Scientist: What surface does this nanobody cover on its target, a 6-phosphogluconate dehydrogenase NADP-binding domain-containing protein from Pseudomonadota?

Colleague: Mostly helices and loops, with a little strand, mixing nonpolar and charged side chains. The structures and binding effects we discuss are a prediction model's plausible guesses, not measurements.

Scientist: The target sequence is: MERIGFIGLGSQGGPMAERIAVAGYPLMLWARRADALAPFLEKGATAAPDIATLGAACDHVGICVVDDAGVAEIVDQLLPAMRPGSRIVIHSTILPDHCVALAERCAERGIAFLDAPVSGGGPAAAAGTLILMCGGAVDVFEAARPVLESFGGLIVRMGDVGAGQRAKIVNNALMAANMGLAHAAMEAGRALDLDGAALRDLIKASSGRSFGFEVYARLPTPGAFAHGAPLLRKDLGLLMASLPDDAGAEALSRAAMPFLSVACGD

The starting nanobody, numbered sequentially rather than by an antibody scheme, is: QVQLVESGGGLVQPGGSLRLSCVDSRSVVGNIEHNWYRQAPGKERELVAALLGELGDIYADSVKGRFTISRDNAKNTVYLQMRDLKPEDTAVYYCNLRIYRDDLRDPWGQGTQVTVSS

Co-folded model of the target and the binder:
Amino acid sequence: MERIGFIGLGSQGGPMAERIAVAGYPLMLWARRADALAPFLEKGATAAPDIATLGAACDHVGICVVDDAGVAEIVDQLLPAMRPGSRIVIHSTILPDHCVALAERCAERGIAFLDAPVSGGGPAAAAGTLILMCGGAVDVFEAARPVLESFGGLIVRMGDVGAGQRAKIVNNALMAANMGLAHAAMEAGRALDLDGAALRDLIKASSGRSFGFEVYARLPTPGAFAHGAPLLRKDLGLLMASLPDDAGAEALSRAAMPFLSVACGD
Amino acid sequence: QVQLVESGGGLVQPGGSLRLSCVDSRSVVGNIEHNWYRQAPGKERELVAALLGELGDIYADSVKGRFTISRDNAKNTVYLQMRDLKPEDTAVYYCNLRIYRDDLRDPWGQGTQVTVSS
């Protein structure tokens, strides 16, 4: 069995690591805070004293941390210690160009790289039903897939390195735009003197429906979406930065921003 | 096949607390939203709280700051912690899954009664 390292034991990463252990893989963990490790040690996982030790001991290292800076910091410590033929899998949502740059650094040392951002949140992670959008070489994807099946229910290769990140960014930009269109439609209905509750019910049952509309329709106010709105604005920003003069990306942003501005408190 | 079972309702005095539970054994790929709704006598069913997965939580204005939705992944259980209960919170509380697949219907629980009175 491959020796699995996992770094990032937050709301998604913790349950993902638990699923890897339940699948029977040898699991080694590192966490900044030692108390985050205790539940896993009780279940037979081992703790690494530092990231370099984890890198030296593992064939597959999964990373699920908050942002690009955290991923880069961890990879800087892993790469000098990892053996050729090992792999790094990034579950964090980071810039696609950062994935490409990290993969090039990995390749210089014979280390395979896969970006595999996830969708579904902590509950899906715990249930083993996450959606994984993967970017990397086909042989790297297929070698990693058995480990990913510990916590993934739908595992799709989207293309080469960075394609997983690009797919997630596109989906979330569309979600943001759909919420923005829902907001605009309800404002137009008010301007036309339509009953707001009846209009929500009509659209939810009609061809104008979307996942974004259904979420929007349940909000008492746009401000009730204060947690999700910054996340969607971030991903929309990543799309816009990736395609600065693209008419489609601009159309998505134009649709999304009136709602996102209000939901974020701008 | 898969069923949602609510529990934890009861009679409580104003200002009191209750924690509702909903056991969910469903294994469905993708995003699943766990919702709590309530229905008072003679009124329409209304959303109380929702777990939106990675997009966070939402709450009805009437319960924001008093109610908290959460999930214990190890027990496949969704909770609604209700604090500072008021007579207007009296209702049958239902849990519900929103499953974003066209081939599946969203399941509902049978409901649990919460009564807030002196």

Is this binder improved by N31Y+I58R?

Colleague: It appears not; predicted binding worsens. The binder's Asn31 in CDR1 grazes the target's Ser119 and Gly120, while its Ile58 in CDR2 rests against Arg218, Leu219 and Ala224. The candidate has no reliable placement. Tyrosine may crowd the loop, or arginine may repel Arg218, but the effects can't be separated.

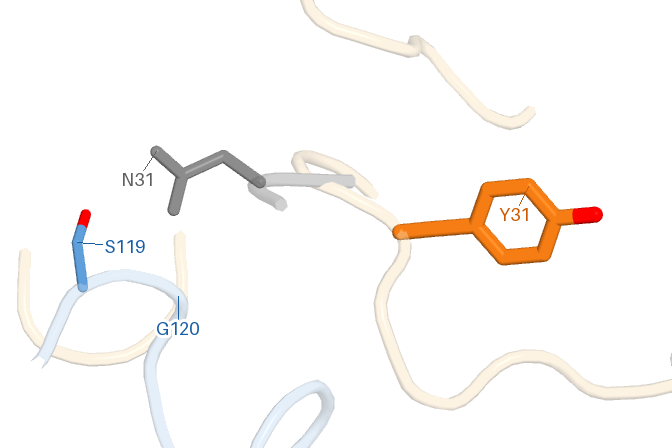
N31Y overlaid on the earlier pose near Ser119 and Gly120, with the old side chain gray, the new one orange and target residues blue. Dashes in these pictures mark polar contacts in a single prediction; a bond that most other predictions lack is treated as absent in the text.

Scientist: Would you expect E33K+Y100G to loosen its hold?

Colleague: Yes, it is predicted to loosen. The binder's Glu33 in CDR1 forms a salt bridge with the target's Arg218, and its Tyr100 in CDR3 leans on Phe211. Reversing the charge and deleting the ring plausibly spoil both, and no dependable pose emerges.

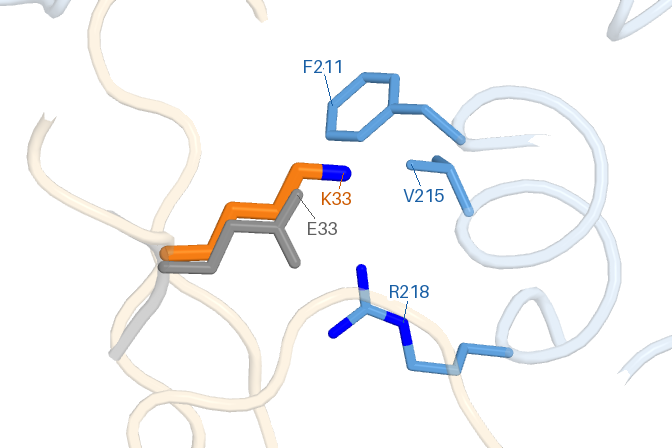
E33K overlaid on the earlier pose beside the target's Phe211, Val215 and Arg218.

Scientist: Is G53A+L55A worth synthesizing for tighter binding?

Colleague: No, it is expected to bind worse. In CDR2, Gly53 has no lasting target contact, but Leu55 touches the target's Phe225 and Leu232 and shares a backbone hydrogen bond with Gly228. The candidate's position is uncertain. Alanine may cover too little at 55, or the loop may need glycine's flexibility at 53.

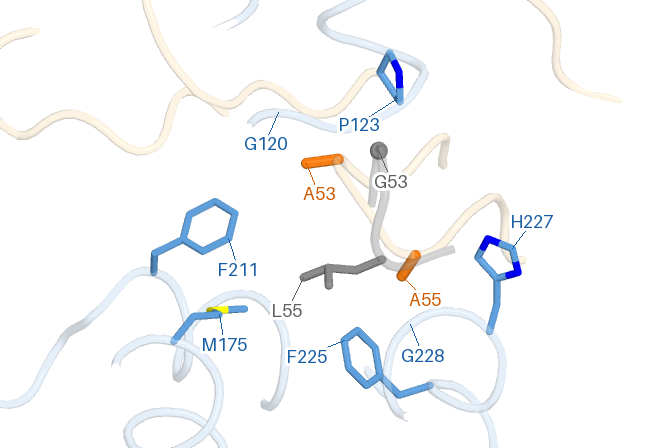
G53A+L55A with target residues including Phe225 and Gly228.

Scientist: Is L55W favourable or unfavourable for binding?

Colleague: Favourable, by prediction. Tryptophan gives up the backbone bond to the target's Gly228, but keeps Phe225 and Leu232 and reaches Asn172, Met175, Phe211 and Leu231. Its broad ring probably fills a largely nonpolar pocket that leucine only partly occupies. The binder's Glu54 also gains a hydrogen bond to the Gly120 backbone. This candidate becomes the incumbent, the design to beat and build on.

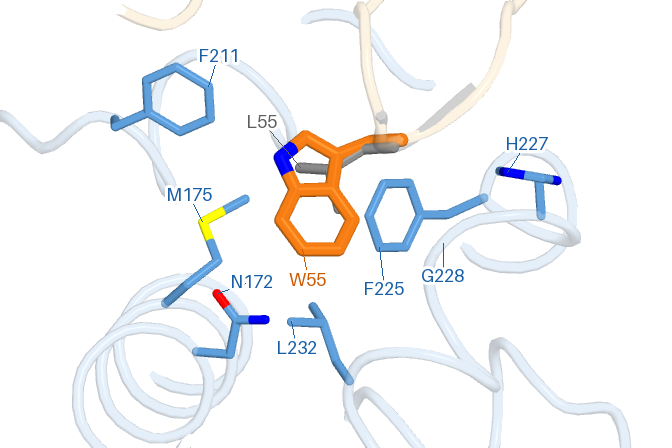
L55W among the target's Asn172, Met175, Phe211, Phe225 and Leu232.

Scientist: How does V29I+R98K affect the thermodynamic favourability of binding?

Colleague: It is computed to go up, so both mutations stay. In CDR1, Val29 touches the target's Thr129, Gly153 and Leu154, whereas isoleucine meets Ile131 and Gly153. In CDR3, Lys98 preserves arginine's salt bridge to the target's Glu214 and also lies against that residue. Either could supply a closer fit.

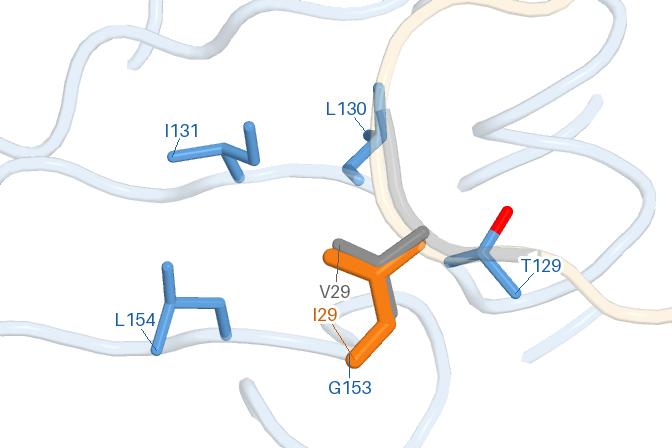
V29I near the target's Thr129, Ile131, Gly153 and Leu154.

Scientist: Does E33M+R105P improve the binder?

Colleague: It appears so in the prediction, and this is the new incumbent. Met33 trades the salt bridge with the target's Arg218 for packing against Phe211, Glu214, Val215 and Arg218 itself. A flexible, uncharged chain may suit that mixed surface. The gain comes despite the binder's Leu52 leaving Phe225, Ile58 leaving Ala224, and Tyr100 losing a hydrogen bond to Arg218. Position 105 in CDR3 has no persistent contact either way, though proline could help by stiffening the loop.

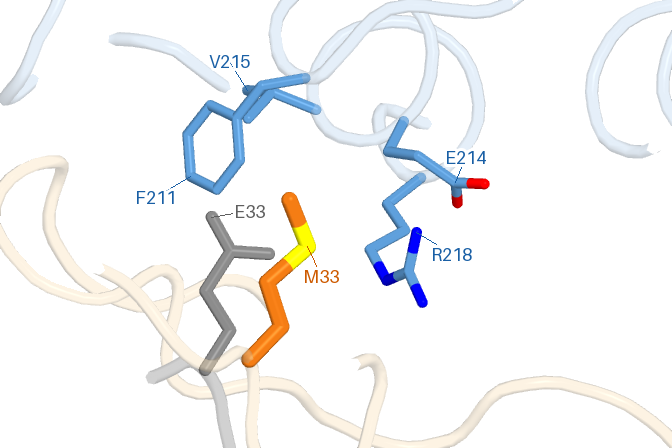
E33M beside the target's Phe211, Glu214, Val215 and Arg218.

Scientist: Would W55H weaken the grip?

Colleague: Yes, the modelled grip is much weaker. Histidine still meets the target's Met175, Phe211 and Phe225, but loses Asn172 and Leu232. A smaller, more polar ring seems unable to fill the pocket.

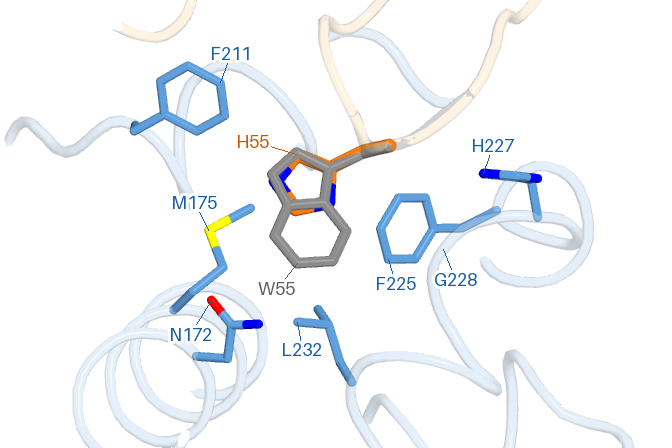
W55H among the target's Asn172, Met175, Phe211, Phe225 and Leu232.

Scientist: Would W55Q+G56Q be worth making?

Colleague: No, its predicted binding is far worse, with no trustworthy pose. Glutamine puts a polar amide where the binder's tryptophan lies against the target's nonpolar side chains. Neighbouring Gly56 only brushes the target's His227, and enlarging it could also disturb CDR2.

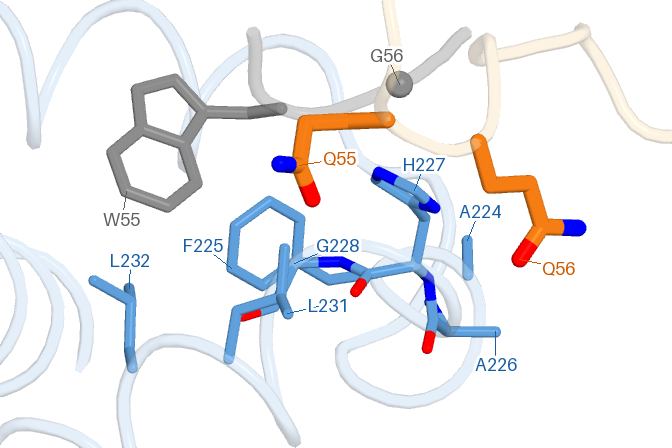
W55Q+G56Q overlaid on the earlier pose near the target's Phe225, His227 and Leu232.

Scientist: Would you call E54T favourable or unfavourable?

Colleague: Strongly unfavourable, as modelled. The binder's Glu54 in CDR2 hydrogen-bonds to the target's Ser119 and the backbone of Gly120. Threonine is shorter and uncharged, so it may not reach these partners, though the candidate's placement is too uncertain to tell.

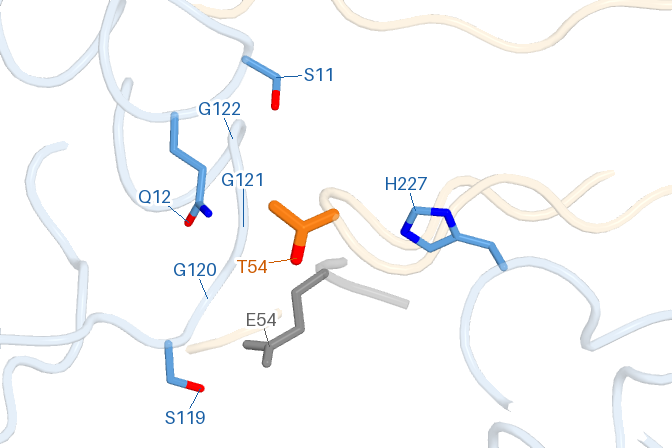
E54T overlaid on the earlier pose near the target's Ser119 and Gly120.

Scientist: What does W55S do to the thermodynamics of binding?

Colleague: Predicted favourability drops sharply, and the binder finds no convincing position. Small, polar serine presumably leaves empty the space between the target's Met175, Phe211, Phe225 and Leu232.

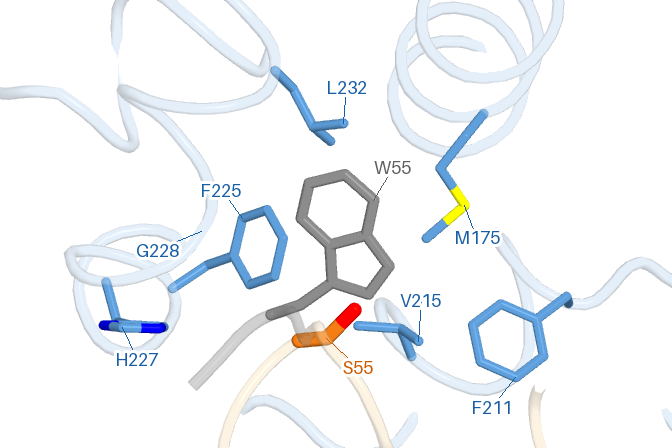
W55S with the target's Met175, Phe211, Phe225 and Leu232.

Scientist: Is the binder any better with W55V?

Colleague: It appears not; computed binding is far worse. Valine touches only the target's Val215 and Phe225, and the binder's Glu54 loses its bond to the Gly120 backbone. Being nonpolar seems insufficient here without tryptophan's reach.

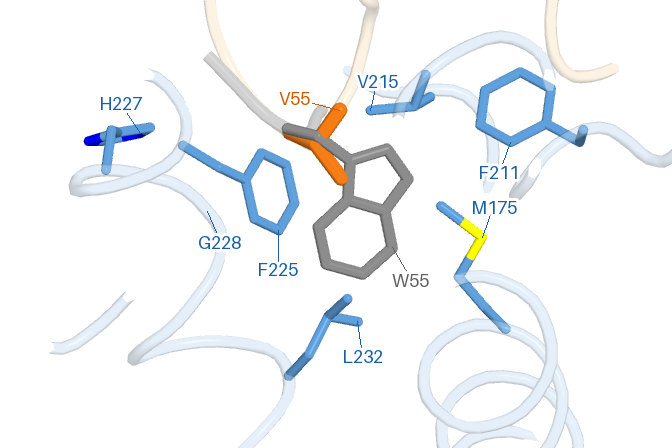
W55V near the target's Met175, Phe211, Val215 and Phe225.

Scientist: Should I expect N31P+Y100F to loosen the hold?

Colleague: No, it is predicted to tighten it greatly, making this the incumbent. At binder position 31, asparagine touches the target's Gly120 and Phe211, while proline keeps only Phe211. Phe100 loses tyrosine's hydrogen bond to the Phe211 backbone, but stays against that residue and adds Glu214. Elsewhere, the binder's Ile29 gains Thr129 and Leu52 regains Phe225, while Gly30 loses its backbone bond to Thr129. Proline may brace CDR1, and both replacements put less polar surface around Phe211, but neither can be credited alone.

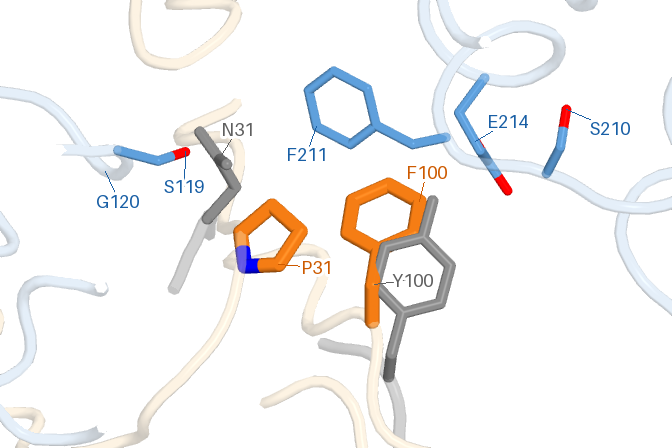
N31P+Y100F near the target's Gly120, Phe211 and Glu214.

Scientist: If I want tighter binding, should I synthesize I29V+K98E?

Colleague: No, it is expected to bind worse. Val29 keeps isoleucine's partners, the target's Thr129, Ile131 and Gly153. Glu98 turns the salt bridge with the target's Glu214 into a meeting of like charges, though it pairs with Arg218. The binder's Trp55 also slips off Phe211, while its Leu52, Ile58 and Phe100 pick up Arg218, Ala224 and Arg209 respectively. Repulsion is a plausible cause, but it isn't isolated.

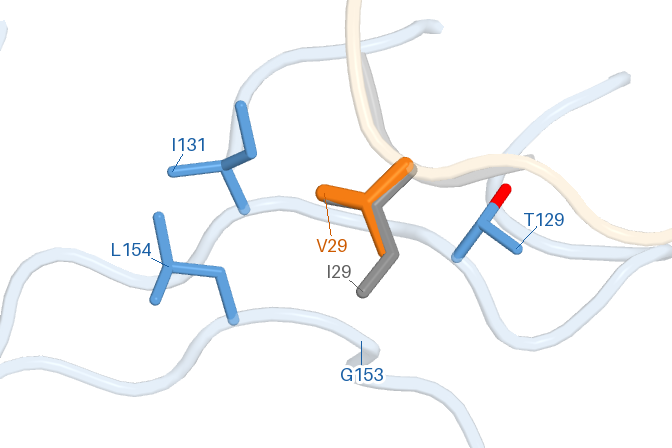
I29V beside the target's Thr129, Ile131 and Gly153.

Scientist: Is I29F+L52A favourable or unfavourable?

Colleague: Unfavourable, according to the model. Phe29 keeps the target's Thr129 and Gly153 but swaps Ile131 for Leu154. In CDR2, shortening Leu52 to alanine exchanges the target's Phe225 for Val215. The ring may fit awkwardly, or alanine may leave a gap.

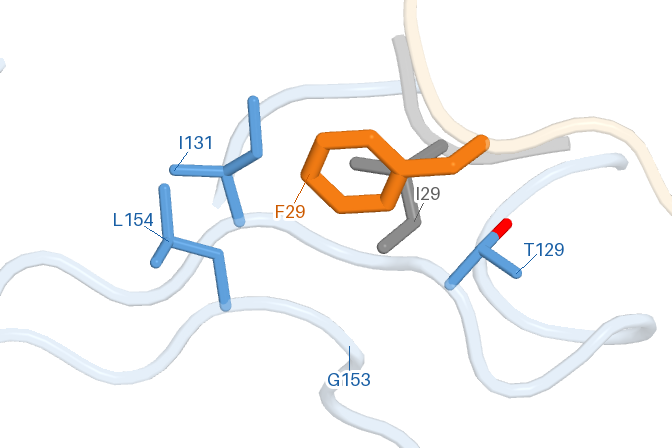
I29F near the target's Thr129, Ile131, Gly153 and Leu154.

Scientist: How is binding favourability affected by N35Y+W55L?

Colleague: It falls steeply in the prediction. In CDR1, Tyr35 rests on the target's Arg218 instead of hydrogen-bonding to it as asparagine does. Leu55 keeps Phe225 and Leu232 and restores the backbone bond to Gly228, but loses Asn172, Met175, Phe211 and Leu231. The binder's Met33 leaves Glu214 and Arg218, and its framework Leu47 leaves Arg218. Regained links from its Gly30 to Thr129, Glu54 to Lys168 and Ile58 to Ala224 don't compensate. An underfilled pocket fits the earlier results, though tyrosine may also crowd its neighbours.

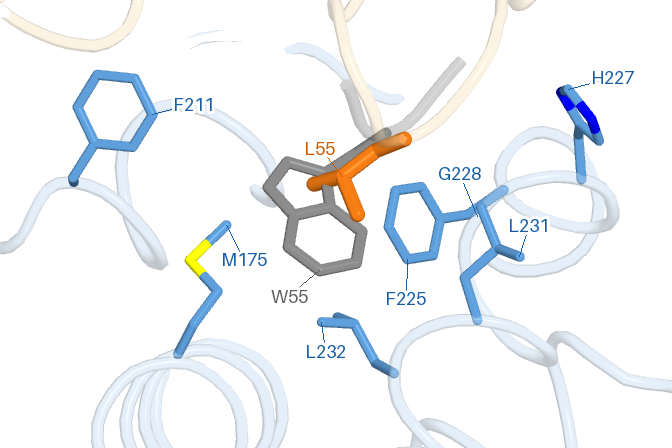
W55L among the target's Met175, Phe211, Phe225, Gly228 and Leu232.

Scientist: Which design comes out best overall?

Colleague: The one carrying V29I+N31P+E33M+L55W+R98K+Y100F+R105P. It has a confidently modelled interface and is predicted to bind far better than the start.

Its sequence is: QVQLVESGGGLVQPGGSLRLSCVDSRSVIGPIMHNWYRQAPGKERELVAALLGEWGDIYADSVKGRFTISRDNAKNTVYLQMRDLKPEDTAVYYCNLKIFRDDLPDPWGQGTQVTVSS

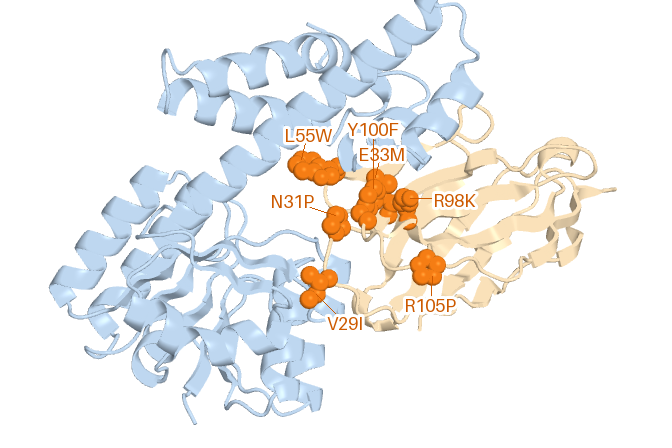
The whole final complex, with the target pale blue, the binder pale orange and side chains that differ from the start as orange spheres.

Scientist: So what does this target want from a binder?

Colleague: Most clearly, the predictions favour tryptophan at binder position 55, filling the pocket lined by the target's Met175, Phe211, Phe225, Leu231 and Leu232. Every smaller residue tried there fares worse. They also favour nonpolar Pro31, Met33 and Phe100 around the target's Phe211, Lys98 opposite Glu214, and Ile29 against Thr129 and Ile131, although these all come from paired mutations. The binder's Asn35 bonds to Arg218, its Leu52 rests on Phe225, and its Asp102 pairs with Arg209.

The predictions argue against threonine in place of the binder's Glu54, even though that glutamate shows no steady contact in the final model. More tentatively, they argue for avoiding a negative charge at 98, positive charges at 33 or 58 near the target's Arg218, and stripping the side chains at 52 or 100.